# Designing a minibinder for a Blastopirellula carboxypeptidase regulatory-like domain

The target is a carboxypeptidase regulatory-like domain-containing protein from Blastopirellula.

Target sequence: MYALAGCSQGQAFKSSVVGKVTLDDQPVPQGSIVLIDQAGKLATSALEPDGGYSLRCSPGSYHIAIAPPPPPDPFAPKSSETKVNVVKIPSKYRDVGTSGLTIDVKEGENTFDVQLAPSPQRK

Starting binder: DYEDLAEELKELIEKIIRSAKNGRRRSFLVRNFAYAMYYIRQYKDNPLRALIDAVLMFRDMFKRLGMFEPYELIDKFYRKLRRLEDQ

Backbone model:
């Protein structure tokens, strides 16, 4: 709401995108969503525990990838015994060239939920 | 201020992506950019340090892949960040 009042002054971005990322109806609770357009412009947001994300970008057509979190830094302070229930993102979705995920971002607010299909179980 | 510096990193990576010779290299750069931004967000207590670590990751990657022009560009940014850390 307030973003509309402010989007004419000093903004580099005229659009926002909010939504949730799910896999097999379960939230993807960590990692990132990343967008790239044909000009190579990037936008990214971390995923919240409920799979939610919020980012700003220019209007346009974007390819989407869902990046899992990077491996833990062995030198960072850690709750080393904590095993997060990591949702495994199928590899096709981790690459903007293979994901098949796109969005047309309009000026202003956009809502886009990303529903990922699980990996095929065939061998 | 760290947001301005992170925006500079984004613009630099976007420039490198525009020059990438094939789609695999583009996708690799996009993925590593997402890793870098995620990493920076995890270390809010010292964002300049996190940004330096992210830039070092890119510099090492460019060196390993023989991407000499991107290496030079990211190394110049690295040196700027180190001067700021020394203040």
């Amino acid at each position: 709401m307030y973003a509309l009042a402010g989007c004419s002054q000093g903004q580099a971005f005229k659009s926002s995108v909010v939504g949730k990322v799910t896999l097999d109806d379960q939230p993807v609770p960590q990692g990132s969503i990343v967008l790239i357009d044909q000009a190579g412009k990037l936008a990214t947001s971390a995923l919240e525990p409920d799979g939610g994300y919020s980012l700003r970008c220019s209007p346009g057509s974007y390819h989407i990838a869902i990046a899992p979190p990077p491996p833990p830094d062995p030198f960072a302070p850690k709750s080393s015994e904590t095993k997060v229930n990591v949702v495994k993102i199928p590899s096709k979705y981790r690459d903007v060239g293979t994901s098949g995920l796109t969005i047309d971002v309009k000026e202003g607010e956009n809502t886009f939920d990303v529903q990922l299909a699980p990996s095929p179980q065939r061998k | 201020d760290y947001e301005d510096l992170a925006e500079e990193l984004k613009e630099l990576i976007e420039k490198i992506i525009r020059s990438a010779k094939n789609g695999r290299r583009r996708s690799f750069l996009v993925r590593n950019f997402a890793y870098a931004m995620y990493y920076i967000r995890q270390y809010k207590d010292n964002p300049l340090r996190a940004l330096i670590d992210a830039v070092l990751m890119f510099r090492d990657m460019f060196k390993r892949l023989g991407m000499f022009e991107p290496y030079e560009l990211i190394d110049k940014f690295y040196r700027k960040l180190r001067r700021l850390e020394d203040q």

All structures and binding effects here are computed rather than measured, and would need confirming by experiment.

## Helix 2 and the target's proline-rich loop

The first design makes R41E in binder helix 2, replacing an arginine that rests against target A46. Predicted binding is essentially unchanged, so the starting binder remains the reference, the best design so far. The glutamate only grazes A46, and binder M37 loses its contact with target T44, which suggests that neither contact contributes much here.

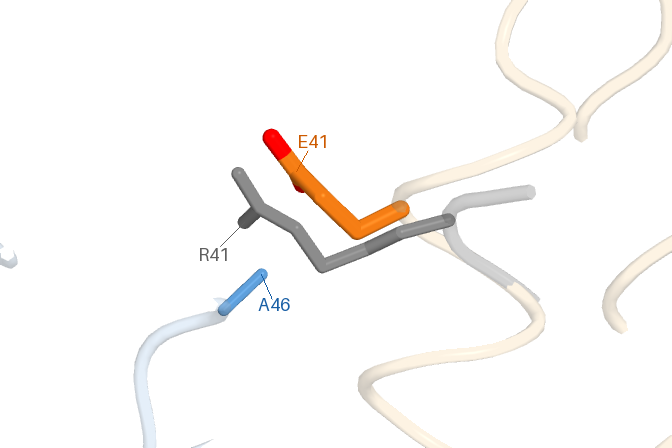
R41E beside target A46, with the old side chain in gray, the new one in orange and the target in blue. Only one of the repeated predictions is pictured each time, with dashes for its possible hydrogen bonds; some don't hold up in repeat predictions, and the text doesn't count them.

Y35D changes a helix 2 tyrosine that lies against target P70. Predicted affinity increases, and this design becomes the reference. The aspartate still meets P70, while binder R41 gains a contact with target S45. A smaller side chain may let the helix settle more comfortably, though the contacts do not separate the effects of size and charge.

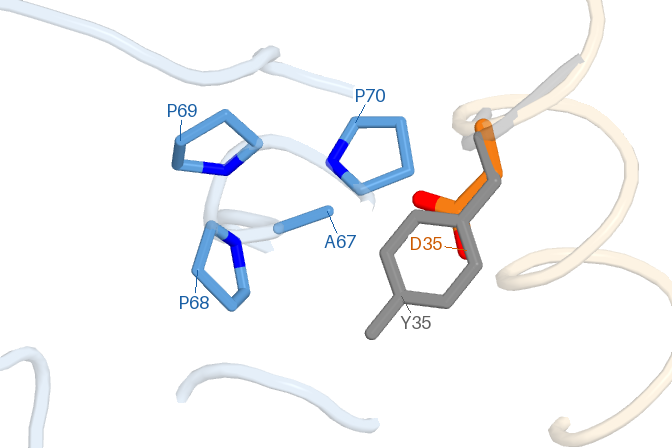
Y35D with target A67, P68, P69 and P70.

Y39N/Y43D replaces two binder tyrosines, one in helix 2 and one in the following loop, neither in steady contact with the target in this reference. The result is a poorer predicted binder. Binder N39 brushes target P70, and D43 makes no lasting contact. The contacts do not explain the loss, and neither mutation can be singled out.

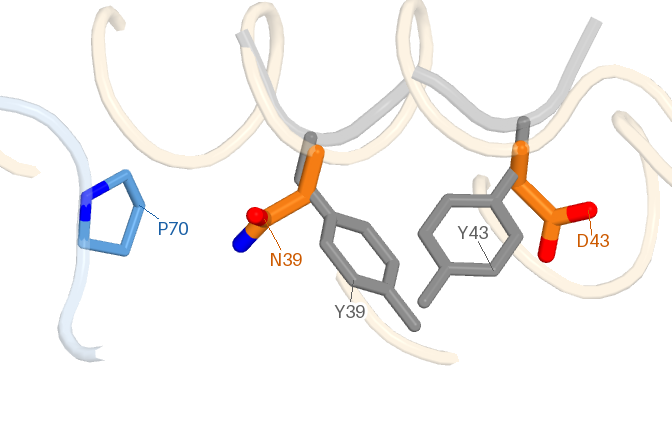
Y39N/Y43D with target P70.

Y38I alters a helix 2 tyrosine nestled against target G31, P69 and P70. Predicted affinity decreases sharply, and the model cannot place the binder with confidence. Aromatic rings stack well on prolines, and a shorter, branched isoleucine probably cannot supply the same flat surface.

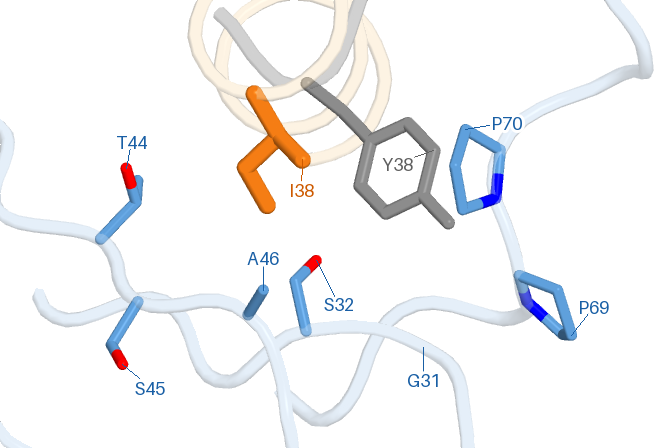
Y38I among target residues including G31, P69 and P70.

## Helix 2 at target D95 and L42

S27A removes the hydroxyl from a helix 2 serine that hydrogen-bonds to target D95. By the model, this design is much less likely to bind. Alanine makes only glancing contact with target D95 and V96. Since the two side chains are close in size, the missing hydrogen bond is the likely cause.

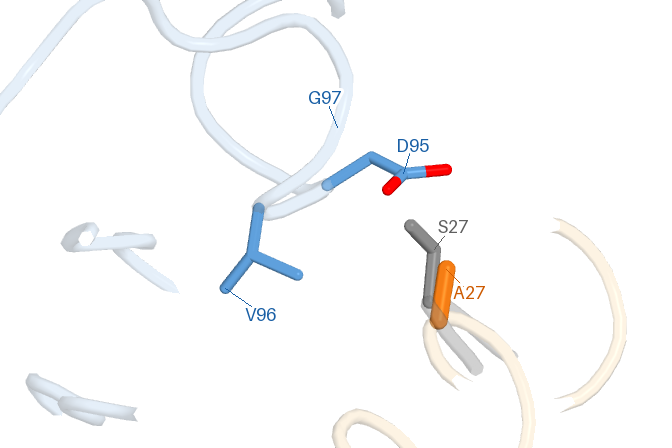
S27A with target D95, V96 and G97.

Further along helix 2, F33M replaces a ring that sits on target L42 and T44. Predicted binding is greatly reduced, and no reliable bound arrangement emerges. Methionine is hydrophobic but flexible, so this strand surface may need the broad, rigid shape of a ring.

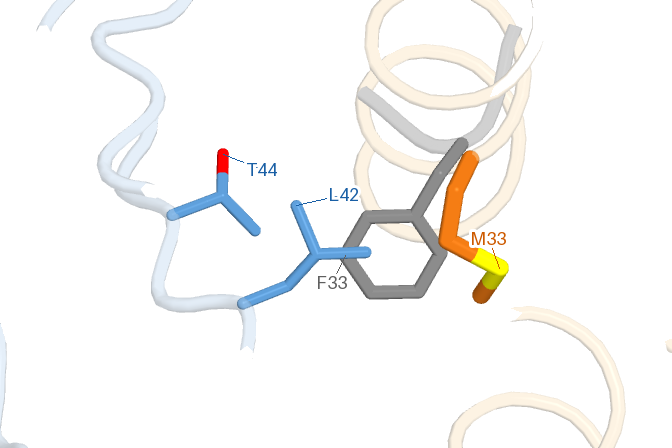
F33M with target L42 and T44.

## Around the target's P70 to F75 stretch

Y43D/D53L pairs a mutation in the binder loop with one in helix 3, where neither original residue holds a target contact. Predicted binding is improved, and both mutations join Y35D in the reference. Binder D43 still has no steady partner, while L53 lightly touches target F75. Binder Y39 now lies against target P70 and P74 and hydrogen-bonds to the backbone of P71. Trading a charge for leucine may suit this nonpolar loop, but neither mutation is tested alone, so the credit belongs to the pair.

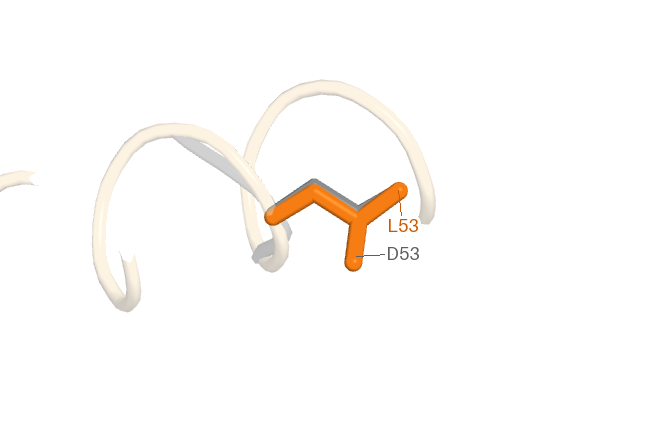
D53L, with the earlier binder overlaid on the new pose and no target residue near enough to draw.

Y39A trims that helix 2 tyrosine, with its contacts to target P70, P71 and P74, down to a methyl group. This is a far poorer predicted binder. Alanine has no stable contact with the target, and binder F33 also loses target T44. The tyrosine probably anchors the proline-rich loop and helps seat the rest of the helix.

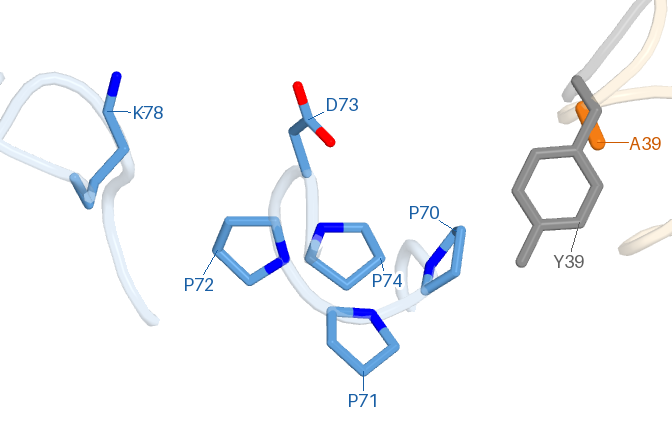
Y39A with target P70 through P74 and K78.

E3L/Y39N puts asparagine in place of the same proline-contacting tyrosine and changes a helix 1 glutamate that has no regular target partner. Predicted affinity decreases steeply. Binder L3 does not engage the target, N39 only skims target P70, and binder F33 again loses target T44. Asparagine looks too short to do the tyrosine's job, although this pair alone cannot establish that.

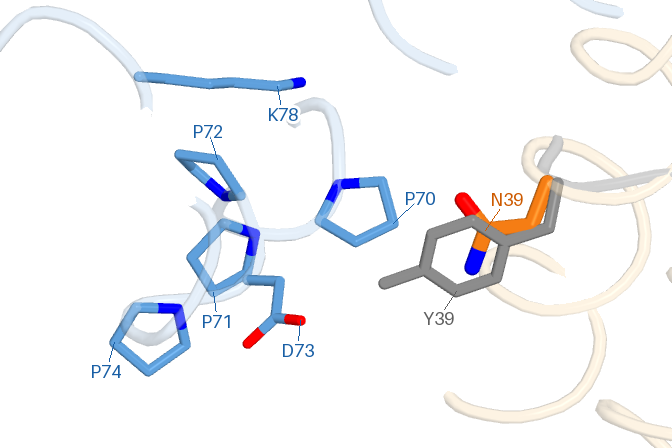
Y39N from the E3L/Y39N design, with target P70 through P74 and K78.

## The binder's periphery and its hydrogen bonds

K15E/Q42K reverses a charge on helix 1 and adds one on helix 2, at positions with no consistent target contact. Predicted binding is reduced. Neither new residue engages the target, so the contacts offer no explanation. Longer-range electrostatics or an effect on the binder's own fold are possibilities.

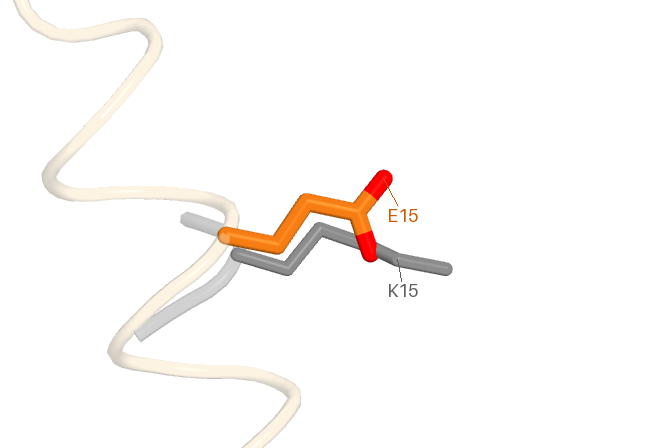
K15E, with no target residue close enough to show.

S27A returns on the updated reference, where the serine still hydrogen-bonds to target D95. Once more, predicted affinity decreases greatly. Alanine scarcely reaches D95, and the added contacts at the proline-rich loop apparently cannot make up for the lost bond.

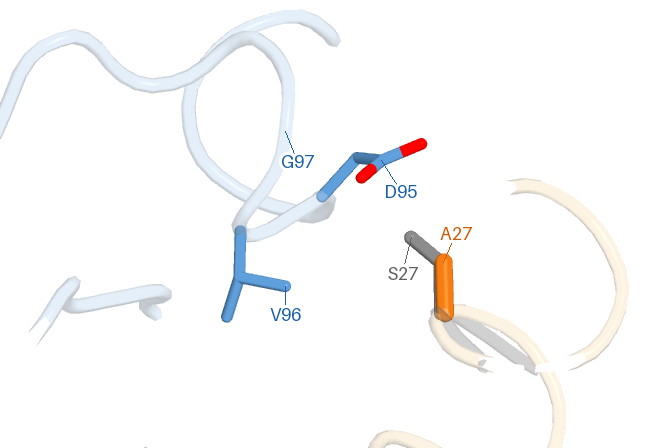
S27A in the updated reference, with target D95, V96 and G97.

Y39N is next made alone, replacing the tyrosine that meets target P70 and P74 and bonds to the P71 backbone. The model finds this design much less likely to bind and gives it no trustworthy pose. Y39N is therefore enough for a large loss without E3L. A polar group seems a poor substitute when it lacks the ring's reach and surface.

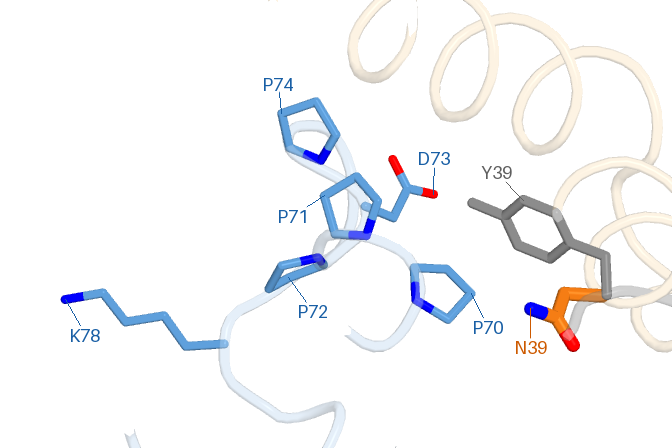
Y39N alone, with target P70 through P74 and K78.

## The hydrophobic patch around target L42

F33Y/Y39N combines that replacement at the proline-rich loop with a hydroxyl added to binder F33, which covers target L42 and T44. Predicted binding is reduced relative to the reference, though less severely than with Y39N alone. Binder Y33 keeps L42 but not T44, and N39 just grazes target P70 and P71. Tyrosine thus appears tolerated at position 33 and may even soften the loss, but its effect with Y39 intact is unknown.

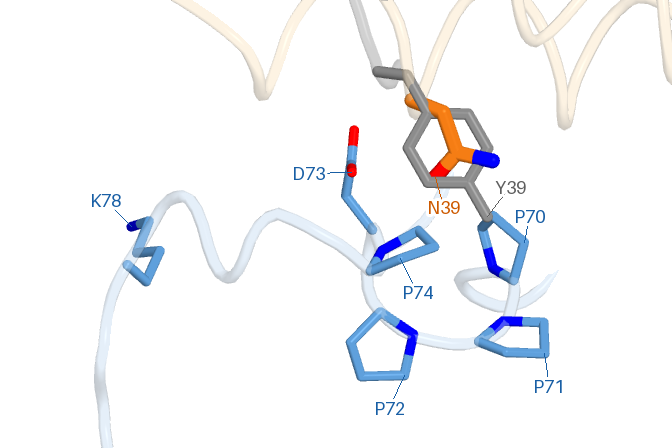
Y39N from the F33Y/Y39N design, with target P70 through P74 and K78.

K10Y/F33V changes two binder residues that lean on target L42: a helix 1 lysine and the phenylalanine that also reaches target T44. The design is a much poorer predicted binder, with no dependable placement on the target. Losing the ring at position 33 would fit the methionine and tyrosine results, but K10Y may contribute too.

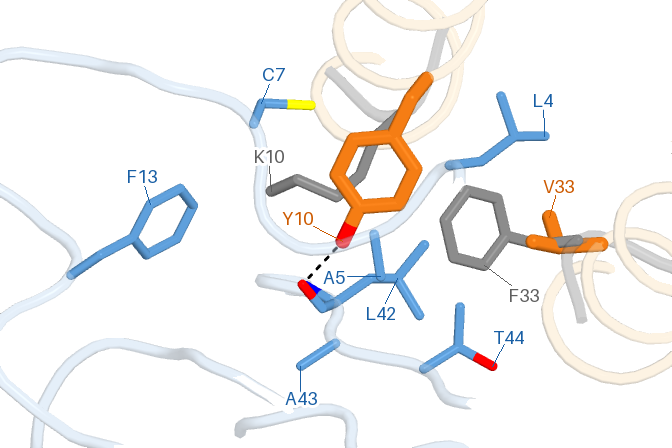
K10Y/F33V among target residues including L42, A43 and T44.

V30F enlarges a helix 2 valine tucked among target V34, I36, L42 and V96. Predicted affinity decreases markedly, and the model settles on no convincing complex. Valine probably fills this hydrophobic hollow already, leaving too little room for a phenyl ring.

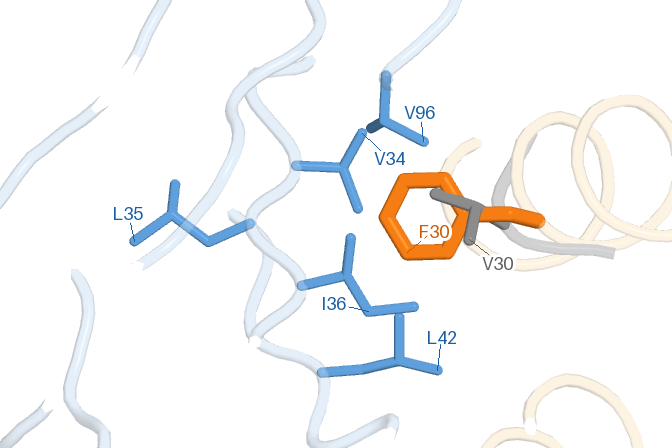
V30F overlaid on the reference pose, with target V34, L35, I36, L42 and V96.

## Helix 3 beside target P74 and F75

M57V shortens a helix 3 methionine that lightly touches target P74 and F75. Predicted binding is about the same, and the mutation is not carried forward. Valine sits more firmly against both residues, and binder E14 gains a salt bridge to target K41. Extra contacts in a model need not mean higher predicted affinity.

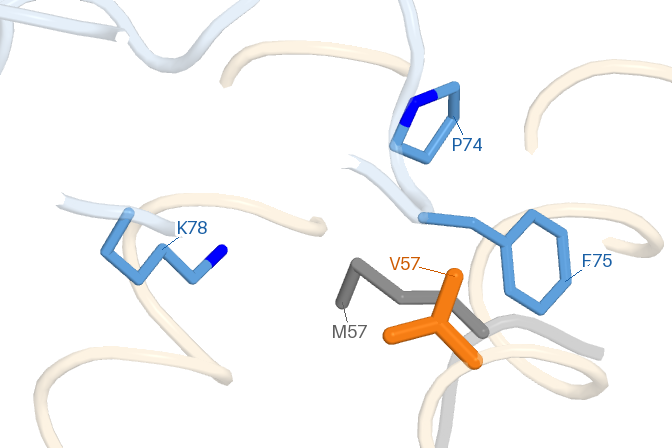
M57V with target P74, F75 and K78.

## What this target wants from a binder

The best design carries Y35D/Y43D/D53L. It is a far better predicted binder than the start, and its interface is modelled with confidence.

Best design: DYEDLAEELKELIEKIIRSAKNGRRRSFLVRNFADAMYYIRQDKDNPLRALILAVLMFRDMFKRLGMFEPYELIDKFYRKLRRLEDQ

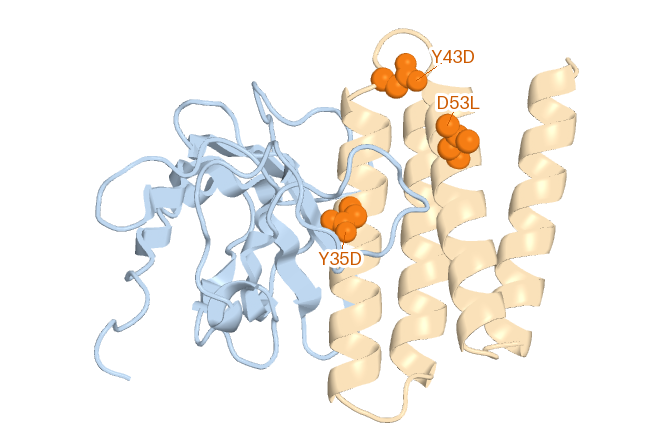
The whole complex, with the target in pale blue, the binder in pale orange and the Y35D/Y43D/D53L side chains as orange spheres.

The predictions favor an interface carried by binder helix 2. They call for a hydrogen-bonding serine at 27 facing target D95, a compact hydrophobic residue at 30, and an aromatic ring at 33 over target L42. Tyrosines at binder positions 38 and 39 suit the target's prolines, with Y39 also bonding to the loop backbone. Binder K10, E14 and I17 on helix 1 add contacts around target L42, though none is varied alone.

The model also prefers aspartate to tyrosine at binder position 35 and favors D43 together with L53, while tolerating R41E and M57V. It argues against removing the hydroxyl at 27, crowding position 30, or giving up the rings at 33, 38 and 39. Charge changes away from the contact surface also deserve care, since K15E/Q42K lowers predicted affinity without any steady contact with the target.